# Swapping residues in a minibinder against a phage head morphogenesis protein

The surface this binder covered was a helical face of a phage head morphogenesis domain-containing protein, where aliphatic side chains and a tyrosine lay among arginines and acidic residues.

Target sequence: MQTETLLRSAVAELTDRASADLAIIWRRISSAVEAREVLAEVLPAIVDTYGAAAGAVAAEWYDDLRLEKGVGGRFFAVPAQPAVESVDALIGWGTGPLLGDKPDPSSALTLIQGGLQRRVADVARTTIQIASYDDPKASGWQRQSSGGCTFCQMLAGRGAVYSAKHADFASHDNCNCTAIPAFRGEPLPVRPYVPSLHSSTDADRARVRAYIASH

Starting minibinder, 66 residues: EPKSFVEFVKALSRARVLLFFADSRTLDSLEEAFLELYEEVRGDPELRRMGESILREFEEARRRRR

Backbone model:
């Protein structure tokens, strides 16, 4: 439980630093054409650099968690590779607000930063997912919500344990949720959510529907 | 825009990541490599401010090694 908070905090710090580096680039960009040219060179490097760090942090965290829980056997998590090839799609989509008669650079930066954060954090998530599949002592992984998104809280509250056959990590831009392994013979790391009859409001339900519709 | 700007941002990203892991053996090498690129861009007030921020992080990282 405390170790999951350390992983989430480390990944959040890496994504914050990545976003700050992007903001430095952004202040120098004056057009959509320039944005695409500069970002095509720099953004893959930012994703690769911070993504590799996020993968390394997640792999080390997985191995530390195994030791903490007394899980026997020889296994070492391998960091996943950053999905650098997906950056071109982010650039194309995120520079959309720069087009037309009233360019909106602030909105464009927000979109690109959200996709950057997602791509960096996904390396950590994918590292845990792959380790949970490859580790003979793990039955799969569960989602743990950071508390910032009602949709992610709802998914985490179901308490599902995911195997390779059934699971993509359903992430979204700015998602801070983590994957955590479920080791055989151990209590589940995330308890299933049991909603109370009076804990759900119309506003809560509307927020869930809105998040689902955005992904 | 200048090639030095793009290379500076890439070096900034590498420095921020390496400082995150706080390996004392690499601090002097990292700062030296960063300073070479920083000298090319320090005439720009915004990049100078950001470069000075990173140099402060290097100094703080050394302080923690005491």
């Amino acid at each position: 439980m405390q170790t999951e908070t350390l992983l989430r905090s480390a990944v959040a710090e890496l994504t914050d630093r990545a976003s700050a580096d992007l903001a430095i680039i952004w202040r120098r960009i004056s057009s959509a054409v320039e944005a695409r040219e500069v970002l095509a060179e720099v953004l893959p490097a930012i994703v690769d650099t911070y993504g590799a760090a996020a993968g390394a942090v997640a792999a080390e965290w997985y191995d530390d968690l195994r030791l903490e829980k007394g899980v026997g056997g020889r296994f070492f998590a391998v960091p996943a590779q950053p999905a650098v090839e997906s950056v071109d799609a982010l650039i194309g989509w995120g520079t959309g607000p720069l087009l037309g008669d009233k360019p909106d650079p602030s909105s464009a930066l927000t979109l690109i930063q959200g996709g950057l954060q997602r791509r960096v954090a996904d390396v950590a998530r994918t590292t845990i997912q792959i380790a949970s599949y490859d580790d003979p002592k793990a039955s799969g992984w569960q989602r743990q919500s950071s508390g910032g998104c009602t949709f992610c809280q709802m998914l985490a509250g179901r308490g599902a344990v995911y195997s390779a056959k059934h699971a993509d990590f359903a992430s979204h831009d700015n998602c801070n949720c983590t994957a955590i392994p479920a080791f055989r013979g151990e209590p589940l790391p995330v308890r299933p959510y049991v909603p109370s009859l009076h804990s759900s409001t119309d506003a809560d339900r509307a927020r869930v529907r809105a998040y689902i519709a955005s992904h | 825009e200048p090639k030095s700007f793009v290379e500076f941002v890439k070096a900034l990203s590498r420095a921020r990541v390496l400082l995150f892991f706080a390996d004392s053996r690499t601090l002097d090498s990292l700062e030296e490599a960063f300073l070479e690129l920083y000298e090319e861009v320090r005439g720009d007030p915004e990049l100078r401010r950001m470069g000075e921020s990173i140099l402060r992080e290097f100094e703080e990282a050394r302080r923690r090694r005491r």

The binder's first helix supplied most of the starting interface, with help from its third helix and a nearby loop. Every structure and binding effect here was a computer prediction, with nothing measured. Each variant was built on and compared with the baseline, meaning the best design so far. Swaps always refer to binder residues.

## V6I + A22G

V6, in the first helix, rested against target V42, while A22 sat in a loop with no steady partner. My read on V6I + A22G: a predicted gain in affinity, and both swaps entered the baseline. I6 reached target E41 as well as V42, and G22 stayed unengaged. The extra packing may explain the gain, but neither swap was tested alone.

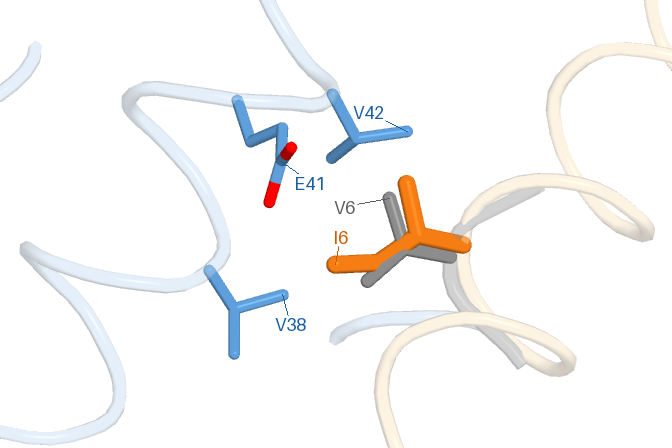
V6I near target V38, E41 and V42, with the old binder laid onto the new pose (old side chain gray, new one orange, target residues blue). In every panel, a dashed line is a polar contact in that particular model; the text counts only contacts that most of the models share.

## S13N

S13, midway along the first helix, hydrogen-bonded to target D21 and sat against Y50. Compared with the baseline, S13N was predicted to reduce affinity sharply and was dropped. No reliable pose emerged. My guess is that asparagine was too bulky for the space serine occupied.

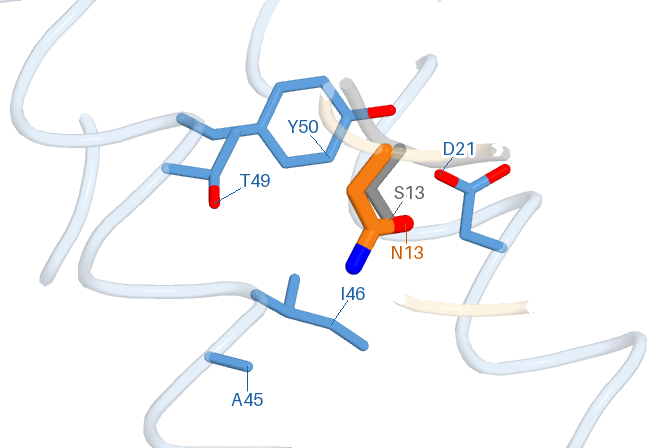
S13N among target D21, I46, T49 and Y50.

## F5L + R16D

In the first helix, F5 touched target I24, I25 and R28, while R16 contacted target R17 and formed a salt bridge with D21. Adding F5L + R16D was expected to make binding weaker, so neither stayed. L5 lost target I24. D16 paired with target R17 and hydrogen-bonded to Y50, but put its negative charge near target D21. Lost packing, repulsion or both could have been responsible.

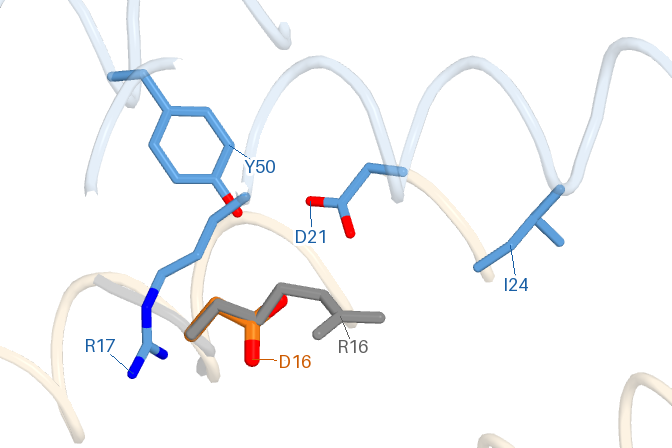
R16D with target R17, D21, I24 and Y50.

## D23E

Loop residue D23 lay against target R209 in a salt bridge. With D23E, the binder was expected to bind about as tightly, and the baseline kept D23. The longer glutamate retained the bridge and reached target I212, an addition that apparently counted for little.

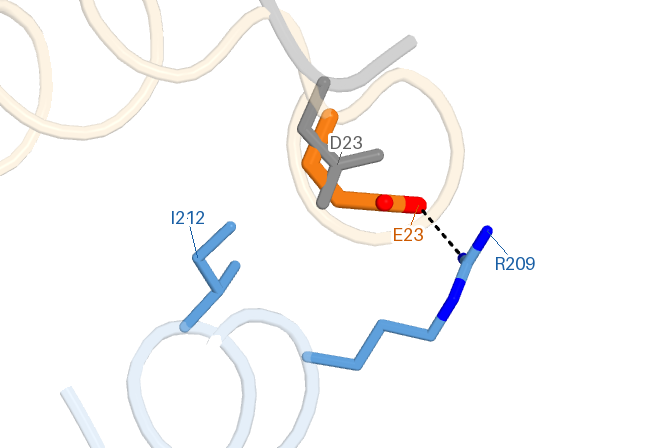
D23E beside target R209 and I212.

## L19K

L19, late in the first helix, only grazed target R17. For this binder, L19K was predicted to hinder binding and was set aside. The variant could not be placed reliably on the target. Leucine may have supported the binder's own fold, and a positive charge near arginine could have added a penalty.

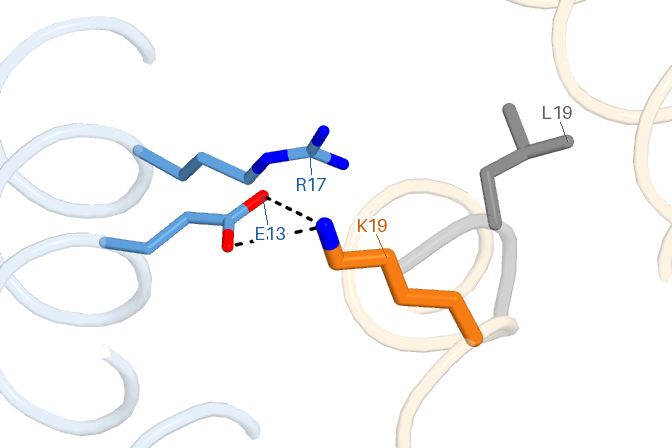
L19K near target E13 and R17.

## F20Y

F20, in the first helix, lay across target A10, E13, L14 and R17. My read on the F20Y prediction: probably no real difference, so the baseline stood. Y20 kept only target E13 and L14. Elsewhere, binder I6 picked up target V38, and binder R16 lost its backbone hydrogen bond to target R17. These shifts may have cancelled out or simply mattered little.

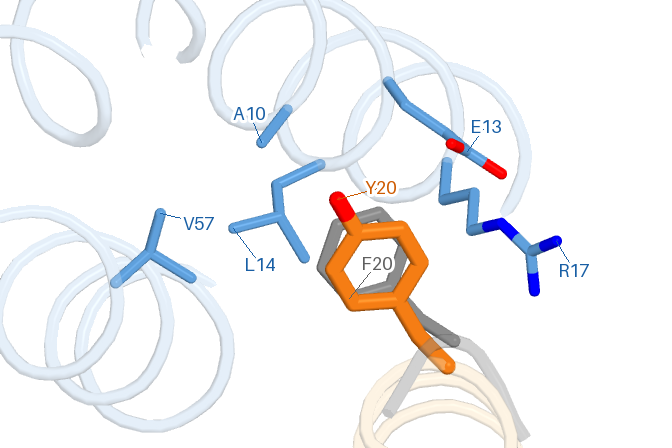
F20Y with target A10, E13, L14 and R17.

## S13T + V17L

S13 held its hydrogen bond to target D21, and V17, a turn along the helix, nestled against target T49, Y50 and A53. Against the baseline, S13T + V17L was predicted to reduce affinity greatly, and both were discarded. There was no dependable pose to inspect. Both swaps added bulk near target Y50, so crowding was plausible, though I couldn't assign it to either one.

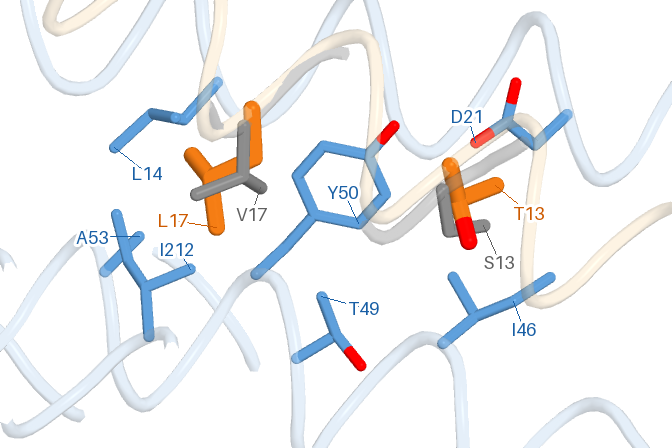
S13T + V17L laid onto the earlier design's pose, with target D21, T49, Y50 and A53.

## L19T

L19 still made only glancing contact with target R17. Adding L19T was expected to weaken binding, and leucine stayed. T19 gained a hydrogen bond to target R17, while binder V9 lost target V42. Since both polar replacements fared worse, I suspect leucine helped hold the binder in shape, something the target contacts could not show.

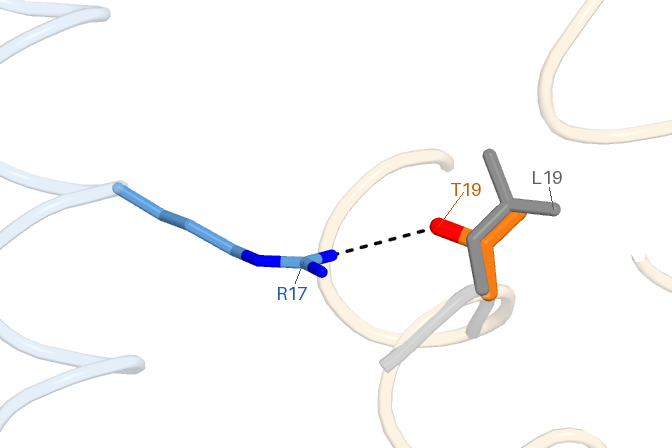
L19T beside target R17.

## P2M

P2, at the start of the first helix, had no lasting contact with the target. With P2M, the binder was expected to bind more tightly, and this became the baseline. M2 settled against target I25, R28 and V38. Binder I6 also gained target V38, and binder V9 traded target V42 for D21 and I24. The flexible methionine probably covered hydrophobic surface beyond proline's reach.

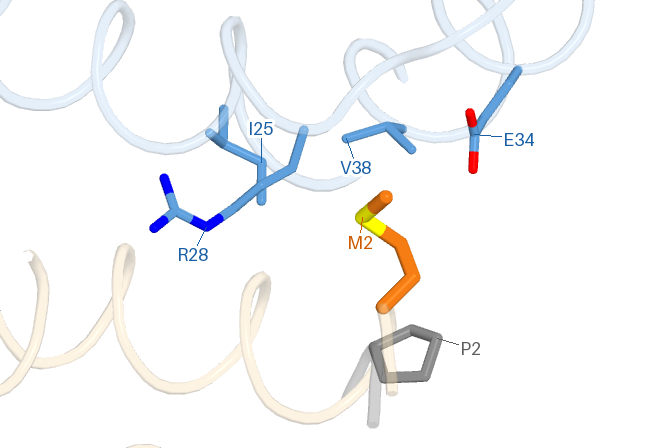
P2M with target I25, R28, E34 and V38.

## S13Y + G22W

S13 sat against target D21 and Y50, whereas G22 had no regular partner. S13Y + G22W was predicted to hinder binding severely and was not kept. No trustworthy pose came out. A large ring at position 13 fitted the crowding explanation, but tryptophan could also have disturbed the loop.

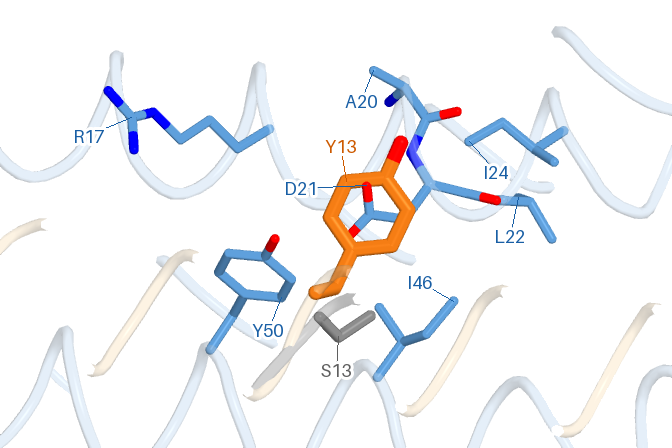
S13Y laid onto the earlier design's pose, among target R17, D21, I24 and Y50.

## K10R + R14K

In the first helix, K10 touched target A45 and formed a salt bridge with E41, while R14 brushed target T49. My read on K10R + R14K: a large predicted loss in affinity, leaving the baseline unchanged. R10 kept target A45 but lost E41, and K14 still brushed target T49. Binder M2 and L47 also lost target I25 and R28, respectively. The missing bridge may have contributed, a reminder that keeping a charge need not keep its geometry.

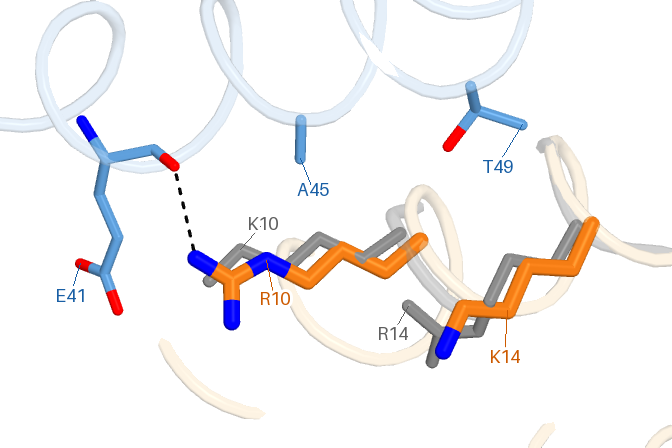
K10R + R14K with target E41, A45 and T49.

## F21W + D44S

F21, ending the first helix, rested on target A53 and V57, and loop residue D44 formed a salt bridge with target R28. Relative to the baseline, F21W + D44S was predicted to cut affinity heavily and was rejected. W21 touched target A56 instead, S44 hardly reached target R28, and binder L47 lost that arginine too. Either the displaced ring or the missing charge could have done the damage.

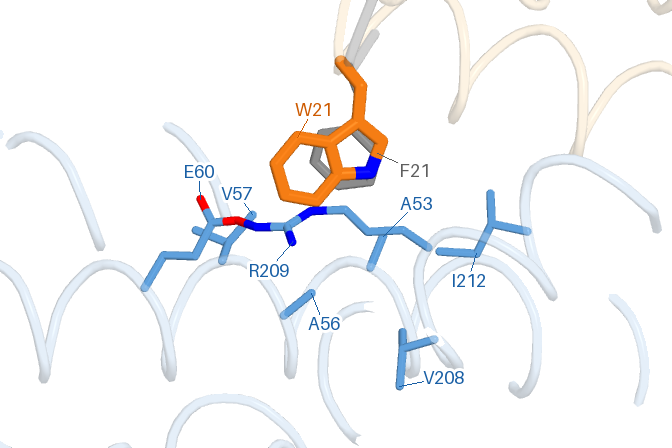
F21W near target A53, A56, V57 and V208.

## G22I + D23G

Neither G22 nor D23 steadily touched the target in this baseline. Adding G22I + D23G was expected to make binding much weaker, so the loop stayed as it was. The variant had no convincing pose, and contacts did not explain the loss. Perhaps the turn needed backbone angles that glycine allows at position 22 and isoleucine resists.

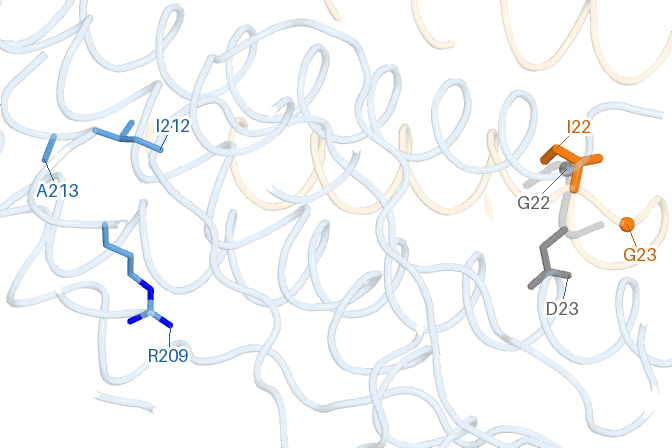
G22I + D23G with target R209, I212 and A213.

## E46M

E46, in the third helix, formed salt bridges with target R27 and R28. With E46M, the binder was expected to bind less tightly, and glutamate stayed. M46 leaned on target R27 with neither bridge, and binder L47 lost target R28. Nonpolar contact was apparently a poor substitute for charge pairing here.

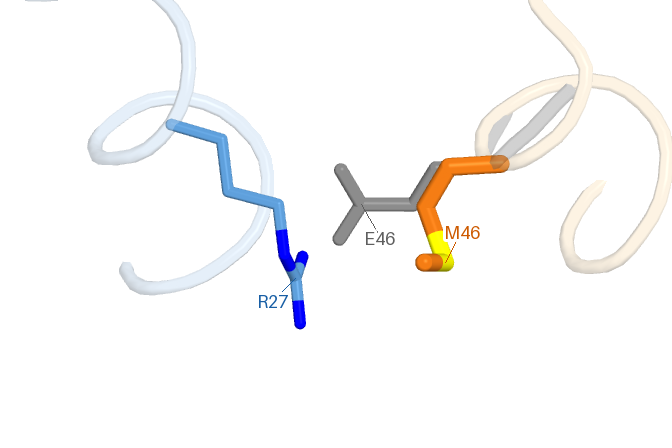
E46M beside target R27, with the old binder laid onto the new pose.

## F20D

In this baseline, F20 lay against target E13 and L14. F20D was predicted to help binding greatly and was carried forward. D20 gave up that packing for a salt bridge with target R17. Binder L12 lost target D21, and binder R16 lost its backbone hydrogen bond to target R17. Pairing with the arginine seemed worth more than either aromatic ring tried here.

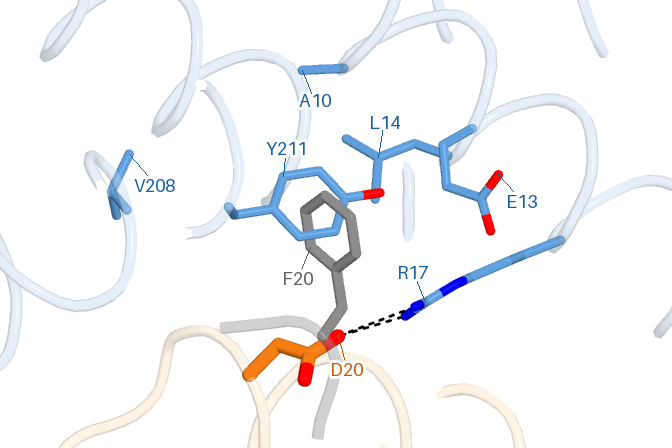
F20D with target A10, E13, L14 and R17.

## D23N

D23 now just skimmed target D204 and R207. My read on D23N: a predicted loss in affinity, so aspartate stayed. N23 made no steady contact. Because glutamate had been tolerated, negative charge may have been useful near the target's arginines, though such faint contacts were thin evidence.

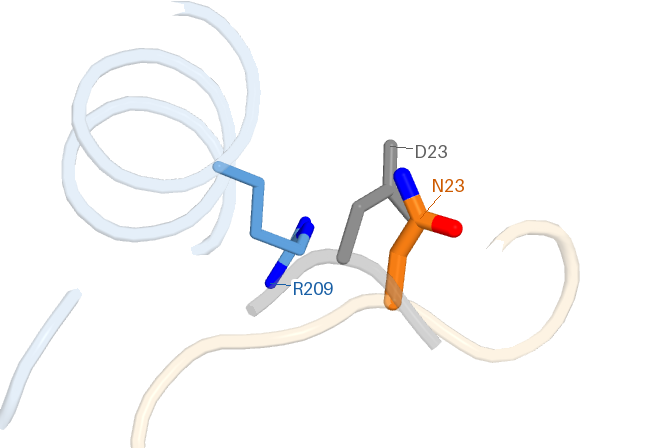
D23N near target R209, with the old binder laid onto the new pose.

## F5E

By this point, F5 rested only on target R28. Compared with the baseline, F5E was predicted to roughly preserve affinity and was not adopted. E5 formed a salt bridge with target R28, while binder I6 gained target I25 and binder F21 lost target V208. It looked like an even trade of packing for charge pairing.

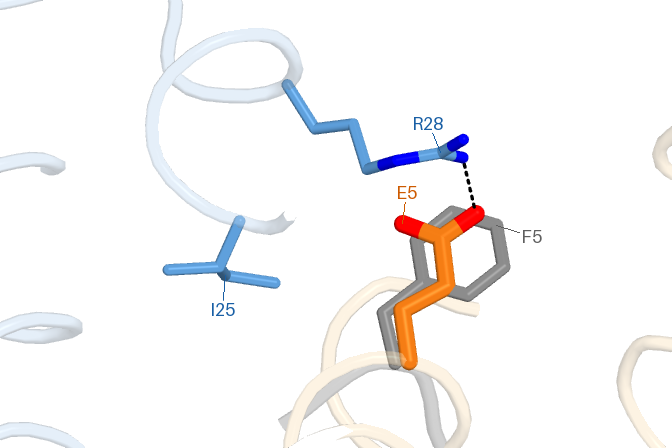
F5E beside target I25 and R28.

## V17M + D20S

V17 sat against target T49, Y50 and A53, and D20 paired with target R17. Adding V17M + D20S was expected to make binding far weaker, and neither was kept. M17 retained valine's contacts and added target L14, but S20 scarcely reached target R17, and binder F21 lost target V208. Given the F20D result, I suspect the lost bridge, although methionine's bulk may have contributed.

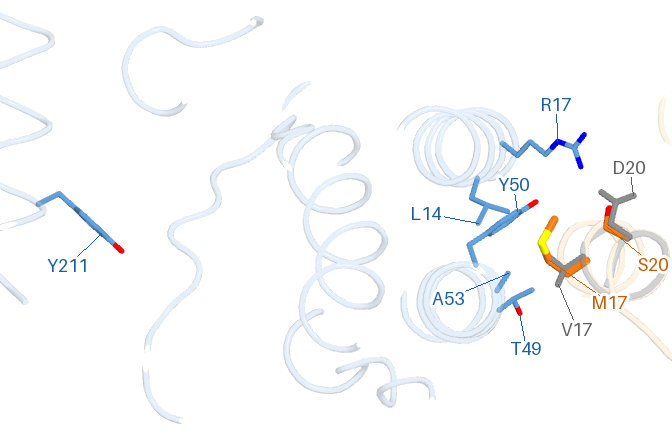
V17M + D20S with target L14, R17, T49, Y50 and A53.

## V6I + A22G + P2M + F20D

The best design overall carried these swaps. It was predicted to bind far better than the start, with a well-defined modelled interface.

Final sequence: EMKSFIEFVKALSRARVLLDFGDSRTLDSLEEAFLELYEEVRGDPELRRMGESILREFEEARRRRR

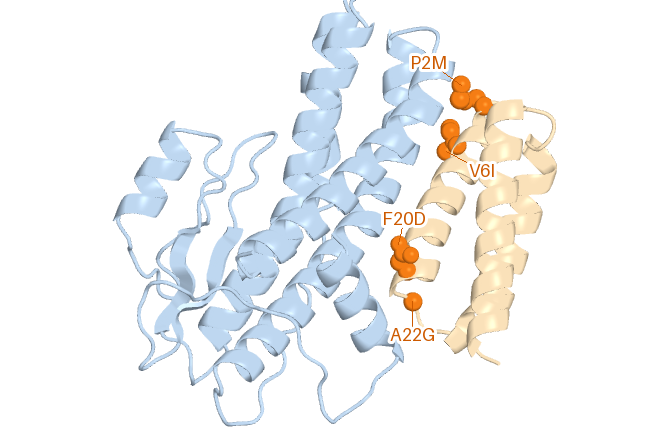
The whole final complex, with the target pale blue, the binder pale orange and side chains that differ from the start as orange spheres.

## What this target wanted from a binder

The predictions favored a first helix with nonpolar side chains along its contact face. Binder M2, I6 and V9 covered the target patch of I24, I25, V38 and V42. Further along, binder V17 met target T49, Y50 and A53, and binder F21 sat among target L14, A53, V57, V208 and Y211. Between these patches, the small binder S13 hydrogen-bonded to target D21, and every variant that enlarged it did far worse.

Around that face, the predictions favored complementary charges. The clearest case was aspartate at binder position 20, opposite target R17. Binder K10 and R16 paired with target E41 and D21, respectively, while binder D44 and E46 met the target's R27 and R28 patch. Position 5 accepted phenylalanine or glutamate, and position 23 either acid.

Going by these predictions, I would avoid bulk at binder position 13, polar replacements for L19, and removing the negative charge at 20, 23 or 46. I would also keep binder K10, R16, V17, F21, D44 and G22, whose backbone ended up hydrogen-bonded to target R207. That last advice is less certain, because those residues were replaced only in paired swaps.